# Review of a nanobody designed against ribonuclease VapC

Target, bacterial ribonuclease VapC: MFLLDTNIVSELRKIRPHGAVVAWIESVADADLHLSAVTLGEIQAGIEITRDQDVIKAVEIEVWADQASATYNVLPMDASTFRVWAKLMHRQSNTVYEDAMIAATAIVHKLTVVTRNTRDFERFNVPLFNPFGD

Starting nanobody, numbered sequentially along the chain: QVQLQESGGGLVQPGGSLRLSCAASGSISSRYIYGWYRQVPGKERELVATILPTGDTYFADSARGRFTISRGNAKNTVYLQMNNLKPEDTAVYYCWSEHVLVPNRETWGQGTQVTVSS

Here is the predicted structure of the unmutated complex.
């Protein structure tokens, strides 16, 4: 069972997404794919930045995010997940807050984190999968 | 990637009905948006209806109230029920799809002709 990191979701939205990532996402059963509430939050932050410069594009991304959120099971972070997050963050830089939130969600739900940035996640000792194949 | 095959087009009298079918194959996921577009020769394709994986639907103004879109539960088939057909509904109808997470990868069927004429 899989939890998508934000960089995978962002890749799939590109005009020309990486073919291996597209092929992988299409090969996975619906019940095996999960999104994190953290990822939706990161996407919304990017939408607000885009809105300052291009309102039409921001609305397009927002419609897409609404459809993804309505279609997939988006996993929230409850108190027990935040306690796991706090343990993962011990002696870590604030720059990994969001990655640690995704890792904590994966631990609580026993999921594999899907990401290109496997090195960034190694510190959290969670199962990892890189659909880029590199 | 999903592959789409339309059927059910034909000739029908004004006021009549047709049911178009679109068979989808080539993916194990039900996380696709499906829809129908139509094209009159010399004009651009125009949206008729869409259906989300959630079952939510959208209709263009020209179709609202006369057409319904549905999806088979255990089948990878999408239906467009067209009622009270008018000569201006004459067009080639295309099944359309895209994966919810991959918005720039559209898939189109080959099209099926609908002709509304007395």

All structures and binding outcomes here were predicted by computation, and none was measured in an assay.

Candidate 1. According to the structural model, mutating the nanobody's Arg31 to Tyr, Pro103 to Trp and Asn104 to Ile greatly decreased binding. In the starting design, Arg31 in CDR1 lay against target Asp30, Thr71 and Tyr72. In CDR3, Pro103 rested on target Arg13 and Trp64, while Asn104 hydrogen-bonded to the target backbone at Arg13 and Lys14. The variant could not be placed reliably, so its contacts were unknown. The starting design remained the current lead.

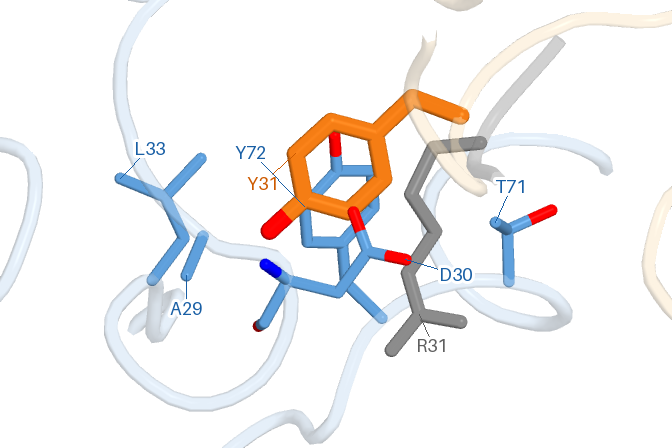
Arg31 to Tyr, overlaid on the starting pose near target Asp30, Thr71 and Tyr72, with the old side chain gray, the new one orange and target residues blue. In every panel, a dashed line is a polar contact in that particular model; a bond that most other predictions lack is treated as absent in the text.

Candidate 2. The variant with Val102 to Ile and Arg105 to Leu, both in CDR3, appeared to be a stronger binder when modelled with the target. Val102 had rested only on target Leu12, whereas Ile102 also reached Val22 and Ile25, plausibly covering that hydrophobic patch better. Position 105 made only glancing contact before and after, and binder Arg31 gained a backbone hydrogen bond to target Asp30. This became the current lead.

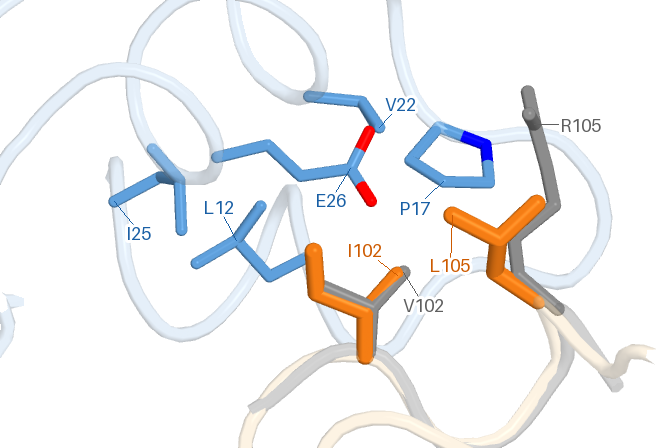
Val102 to Ile and Arg105 to Leu, with target Leu12, Val22, Ile25 and Glu26.

Candidate 3. The combination of Ile28 to Gly, Ser29 to Phe and Asn104 to Ser was predicted to roughly preserve affinity. CDR1 lost the contact of Ile28 with target Ser27, plus hydrogen bonds from Ser29 and the Arg31 backbone to target Asp30. Ser104 gave up the bond to target Lys14 and only brushed that loop. These contacts seemed dispensable, but the mutations were not kept.

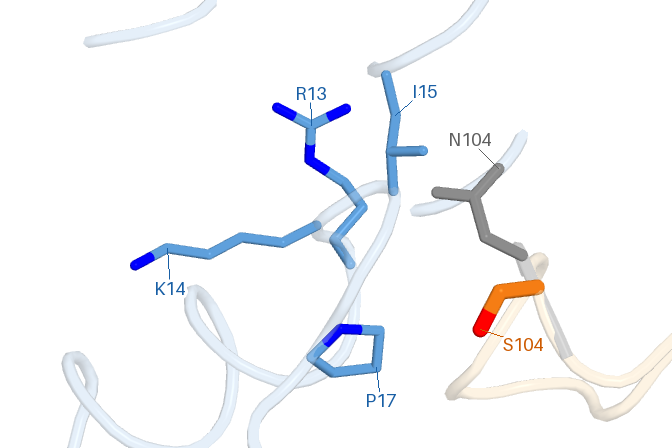
Asn104 to Ser beside target Arg13, Lys14, Ile15 and Pro17.

Candidate 4. With Arg31 to Lys and Leu101 to Val, interaction with the target was expected to be strongly disfavoured. Leu101 in CDR3 had nestled against target Leu12 and Tyr72, and Arg31 had also touched that tyrosine. No dependable pose emerged. Preserving charge and hydrophobicity was apparently insufficient, perhaps because shape mattered at one or both positions. The current lead stood.

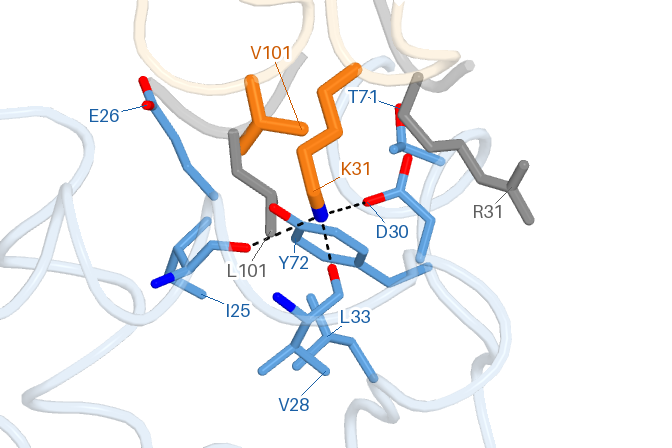
Arg31 to Lys and Leu101 to Val, with target Ile25, Asp30, Thr71 and Tyr72.

Candidate 5. In the structural model, Tyr32 to Lys, Ile33 to Leu and Leu101 to Ile sharply decreased binding. In CDR1, Tyr32 had hydrogen-bonded to target Glu26, while Ile33 only grazed target Gln67. The new complex was too uncertain to interpret. A beta-branched side chain at 101 may have fitted poorly both here and in candidate 4, although other mutations accompanied it each time. Nothing was carried forward.

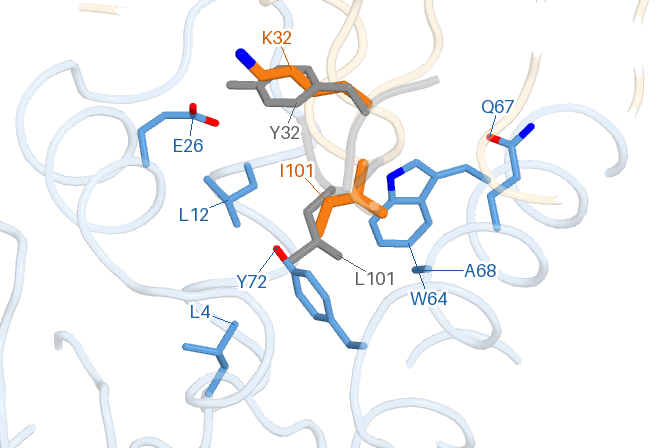
Leu101 to Ile and Tyr32 to Lys, with target Leu12, Glu26, Trp64 and Tyr72.

Candidate 6. Modelled in complex with the target, the variant with Arg31 to Leu and Thr54 to Gly seemed a weaker binder. Leu31 still lay against target Asp30, Thr71 and Tyr72, but the backbone hydrogen bond to Asp30 disappeared. In CDR2, glycine offered no side chain to replace the contact of Thr54 with target Ala70. Either loss could have contributed, and the current lead was retained.

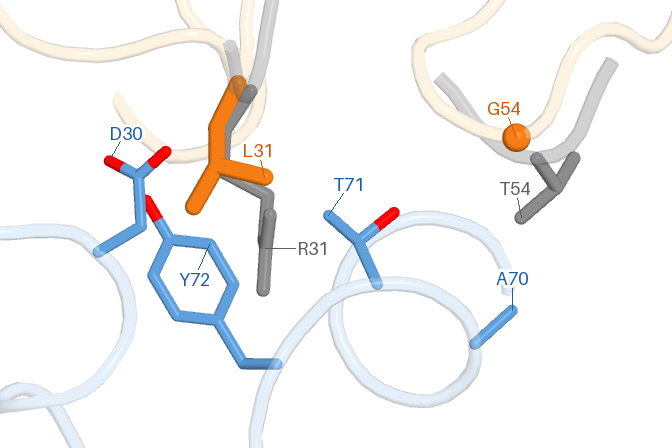
Arg31 to Leu and Thr54 to Gly, with target Asp30, Ala70, Thr71 and Tyr72.

Candidate 7. The variant with Ile28 to Val, Ile102 to Val and Asn104 to Ser was computed to be about neutral for affinity. Val28 lost target Ser27, Val102 retained only target Leu12, and Ser104 lost the bond to target Lys14. Binder Leu105 settled against target Val22, possibly compensating. The result cautioned against crediting Ile102 alone for candidate 2, and the current lead did not change.

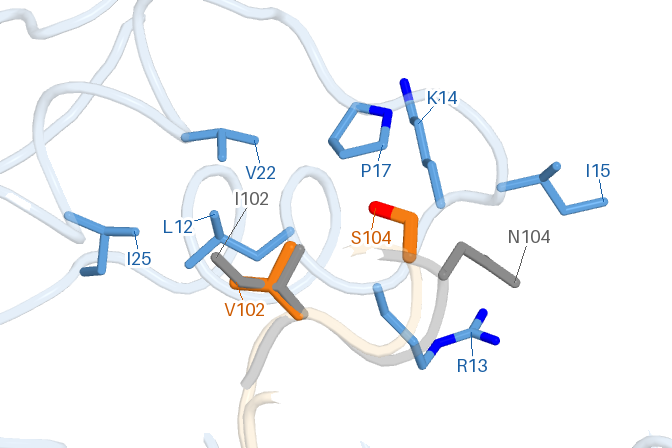
Ile102 to Val and Asn104 to Ser, with target Leu12, Lys14, Ile15, Val22 and Ile25.

Candidate 8. With Leu52 to Thr in CDR2 and Glu106 to Gln in CDR3, interaction was predicted to be favoured. Position 52 touched target Gln67 before and after, position 106 made no stable contact in either form, and binder Arg31 lost its backbone bond to target Asp30. These contacts did not explain the gain, although a small polar residue might suit a neighbouring glutamine. This became the current lead.

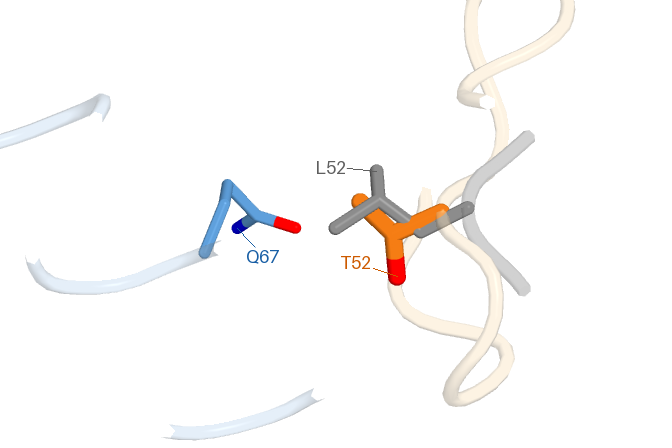
Leu52 to Thr beside target Gln67.

Candidate 9. According to the model, Ser29 to Phe, His99 to Gln and Asn104 to Ser increased binding. In CDR3, His99 had only skimmed target Ile25 and Tyr72, whereas Gln99, with its flexible amide side chain, hydrogen-bonded to Glu26 and Tyr72. Binder Tyr32 and Leu101 gained packing against target Glu26 and Trp64, respectively. Phe29 and Ser104 lost their predecessors' hydrogen bonds, and Arg31 stopped packing against target Asp30. Because Phe29 and Ser104 had appeared in the neutral candidate 3, Gln99 was the likeliest contributor, though it was not tested alone. All three entered the current lead.

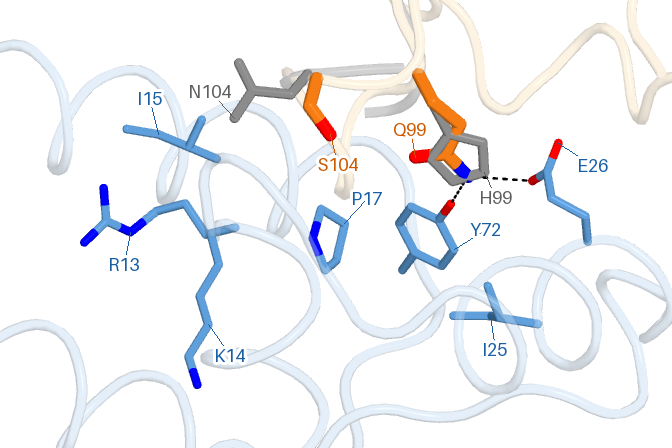
Asn104 to Ser and His99 to Gln, with target Lys14, Ile15, Glu26 and Tyr72.

Candidate 10. The variant with Pro53 to Ser and Leu105 to Ser looked a much weaker binder in the modelled complex. Ser53 in CDR2 kept proline's contact with target Thr71 and added a hydrogen bond. However, Leu105 had come to rest against target Glu26, and Ser105 made no lasting contact. Binder Tyr32 and Gln99 also lost their bonds to Glu26, suggesting that disruption around this glutamate outweighed the new bond. Neither mutation was kept.

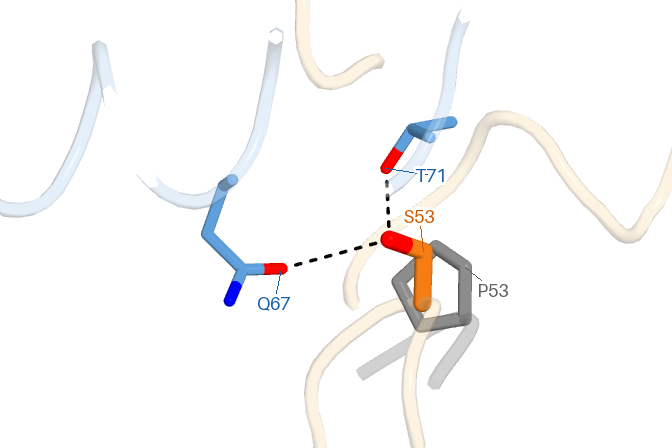
Pro53 to Ser near target Gln67 and Thr71.

Candidate 11. The combination of Tyr32 to Phe, Pro53 to Gly and Pro103 to Ile was predicted to lower affinity greatly. It removed the hydroxyl that probably bonded to target Glu26, along with prolines that had rested on target Thr71, Arg13 and Trp64. Losing two rigid residues may also have loosened the binding loops, but there was no trustworthy pose to check. The current lead stood.

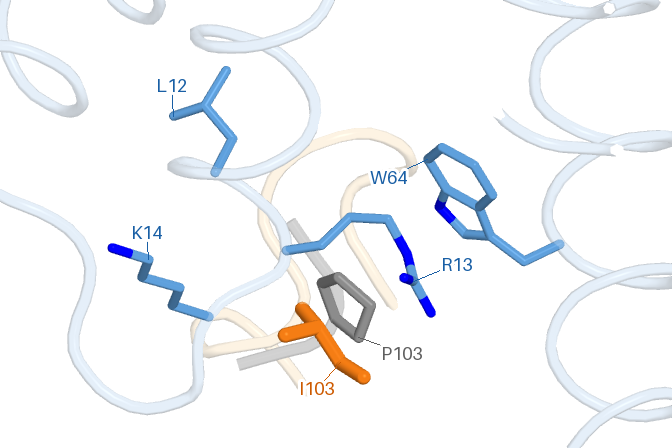
Pro103 to Ile near target Leu12, Arg13, Lys14 and Trp64.

Candidate 12. With Arg31 to Tyr, Thr54 to Ser and Pro103 to Ala, the computed interaction was strongly disfavoured. In the current lead, Arg31 formed a salt bridge with target Asp30 and hydrogen-bonded to the target backbone at Ile25 and Val28. Uncharged Tyr31 offered only packing. Ser54 lost target Ala70, Ala103 scarcely reached target Arg13 and Trp64, and binder Ser30 and Tyr32 lost their hydrogen bonds. The cost was probably shared, and the candidate was dropped.

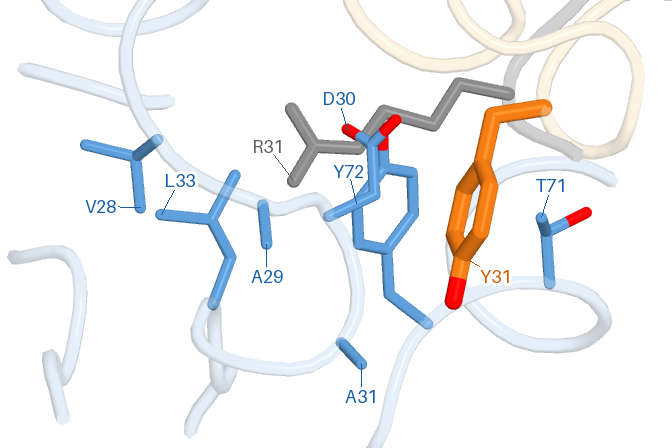
Arg31 to Tyr among target Val28, Asp30, Thr71 and Tyr72.

Candidate 13. The structural model indicated that Arg31 to Phe and Ile102 to Tyr decreased binding. Tyr102 extended beyond target Leu12 and Val22 to Pro17, Ile25 and Glu26. Phe31 made a backbone hydrogen bond to target Asp30 but could not replace the salt bridge, and binder Ser30 and Tyr32 again lost their bonds. Broader packing apparently failed to offset the lost polar contacts, and the current lead was retained.

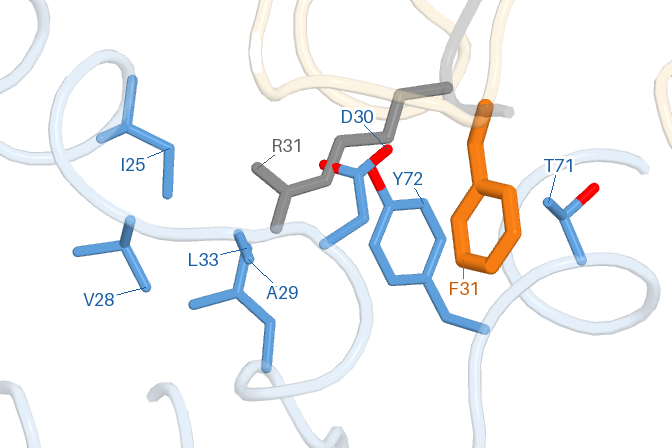
Arg31 to Phe among target Ile25, Val28, Asp30 and Tyr72.

Candidate 14. Modelled with the target, the variant with Tyr34 to Ile in CDR1 and Glu98 to Gln in CDR3 seemed little different as a binder. Neither position consistently touched the target before or after, which probably explained the tolerance for changes in size and charge. The mutations were not adopted.

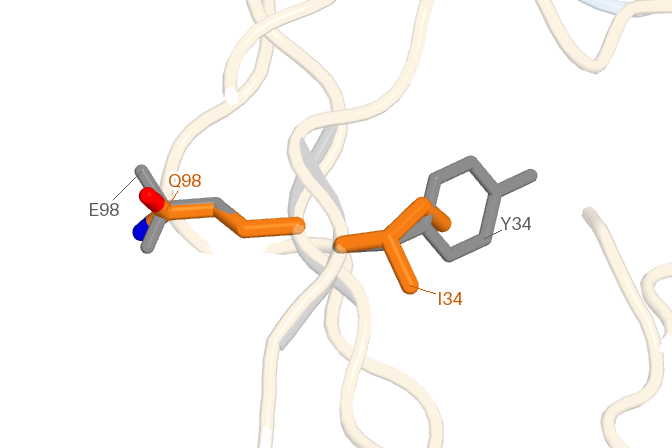
Tyr34 to Ile and Glu98 to Gln, with no target residue near enough to draw.

Candidate 15. The variant with Ile28 to Arg, Thr52 to Gln and Pro103 to Ser was computed to have far lower affinity. Arg28 replaced faint contacts with hydrogen bonds to the target backbone from Glu26 to Val28, and Gln52 still touched target Gln67. Ser103, however, lost proline's packing against target Arg13 and Trp64. That loss was a plausible cause, consistent with the other Pro103 replacements. The current lead stayed.

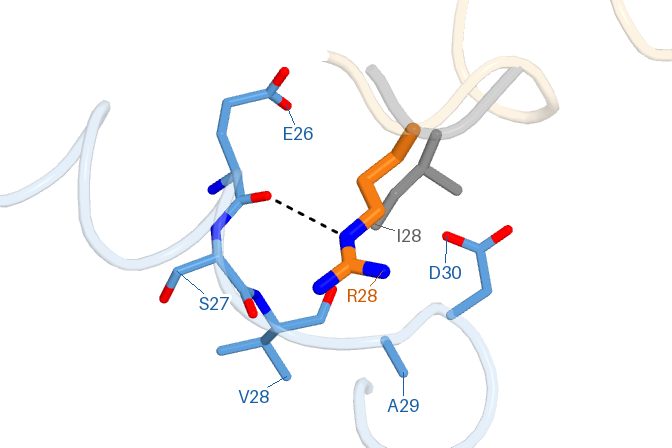
Ile28 to Arg alongside target Glu26, Ser27 and Val28.

Candidate 16. With Arg31 to His and Leu105 to His, interaction was expected to be heavily disfavoured. His31 hydrogen-bonded to target Tyr72 but lacked arginine's salt bridge and bonds to the target backbone. His105 only brushed target Glu26, which also lost its packing with binder Tyr32 and its bond to Gln99. Poorer engagement of target Glu26 and Asp30 likely contributed, and neither mutation was kept.

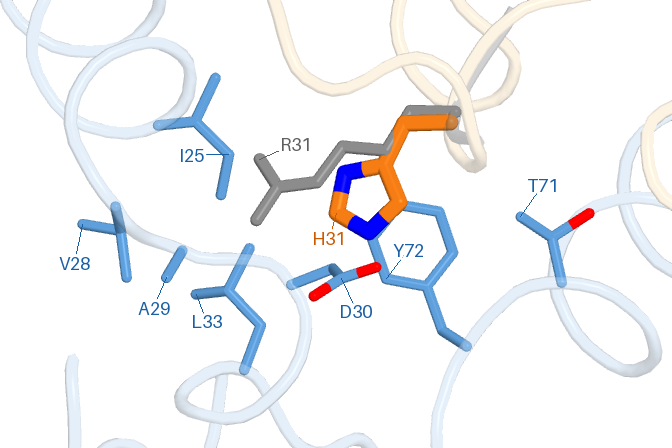
Arg31 to His among target Ile25, Val28, Asp30 and Tyr72.

Candidate 17. According to the structural model, reverting Thr52 to Leu and Gln99 to His greatly decreased binding. Leu52 still met target Gln67, while His99 bonded to target Glu26 but not Tyr72. Binder Tyr32 and Leu105 lost their packing against target Glu26, as did Leu101 against target Trp64. This supported a role for Gln99 in organising nearby contacts, without excluding an effect at 52. The current lead was unchanged.

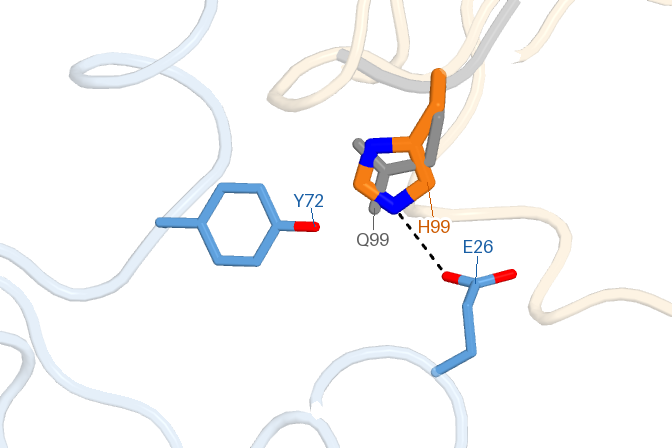
Gln99 to His beside target Glu26 and Tyr72.

The best design overall was candidate 9, with a confidently modelled interface and far better predicted binding than the start. It carried Ser29 to Phe, Leu52 to Thr, His99 to Gln, Val102 to Ile, Asn104 to Ser, Arg105 to Leu and Glu106 to Gln.

Final nanobody: QVQLQESGGGLVQPGGSLRLSCAASGSIFSRYIYGWYRQVPGKERELVATITPTGDTYFADSARGRFTISRGNAKNTVYLQMNNLKPEDTAVYYCWSEQVLIPSLQTWGQGTQVTVSS

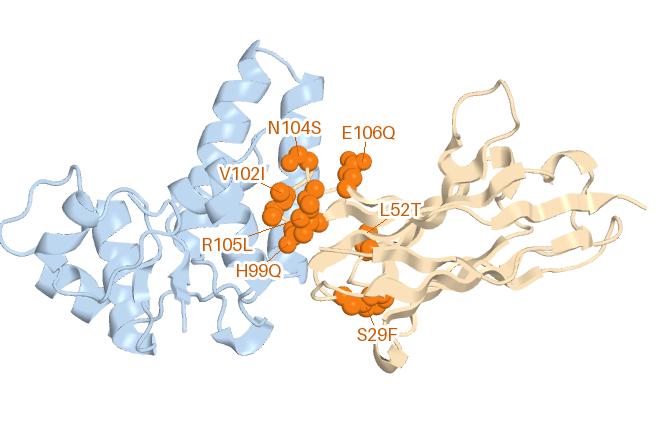
The whole final complex, with the target pale blue, the nanobody pale orange and side chains that differ from the start as orange spheres.

The predictions favoured a binder that gave target Glu26, Asp30 and Tyr72 well-placed polar partners. Binder Arg31 supplied a long, positive side chain for Asp30 and the nearby target backbone, Ser30 bonded to Asp30, Tyr32 bonded to Glu26, and Gln99 bridged Glu26 and Tyr72.

They also favoured a nonpolar stretch in CDR3. Val100 and Leu101 lay against target Tyr72 and made backbone hydrogen bonds to target Trp64. Ile102 covered target Leu12 and Val22, although valine seemed tolerable there. Pro103 fitted against target Arg13 and Trp64, and Leu105 leaned on target Glu26. In CDR2, the compact Thr52, Pro53 and Thr54 met target Gln67, Thr71 and Ala70, respectively. Binder positions 29, 34, 98 and 104 appeared more permissive.

The predictions argued most consistently against replacing Arg31 or Pro103, and also against changing Tyr32, Pro53, Thr54 or Leu101, though no mutation was tested alone. They favoured preserving the network around target Glu26 and Asp30 over adding bulk or hydrogen bonds at its expense.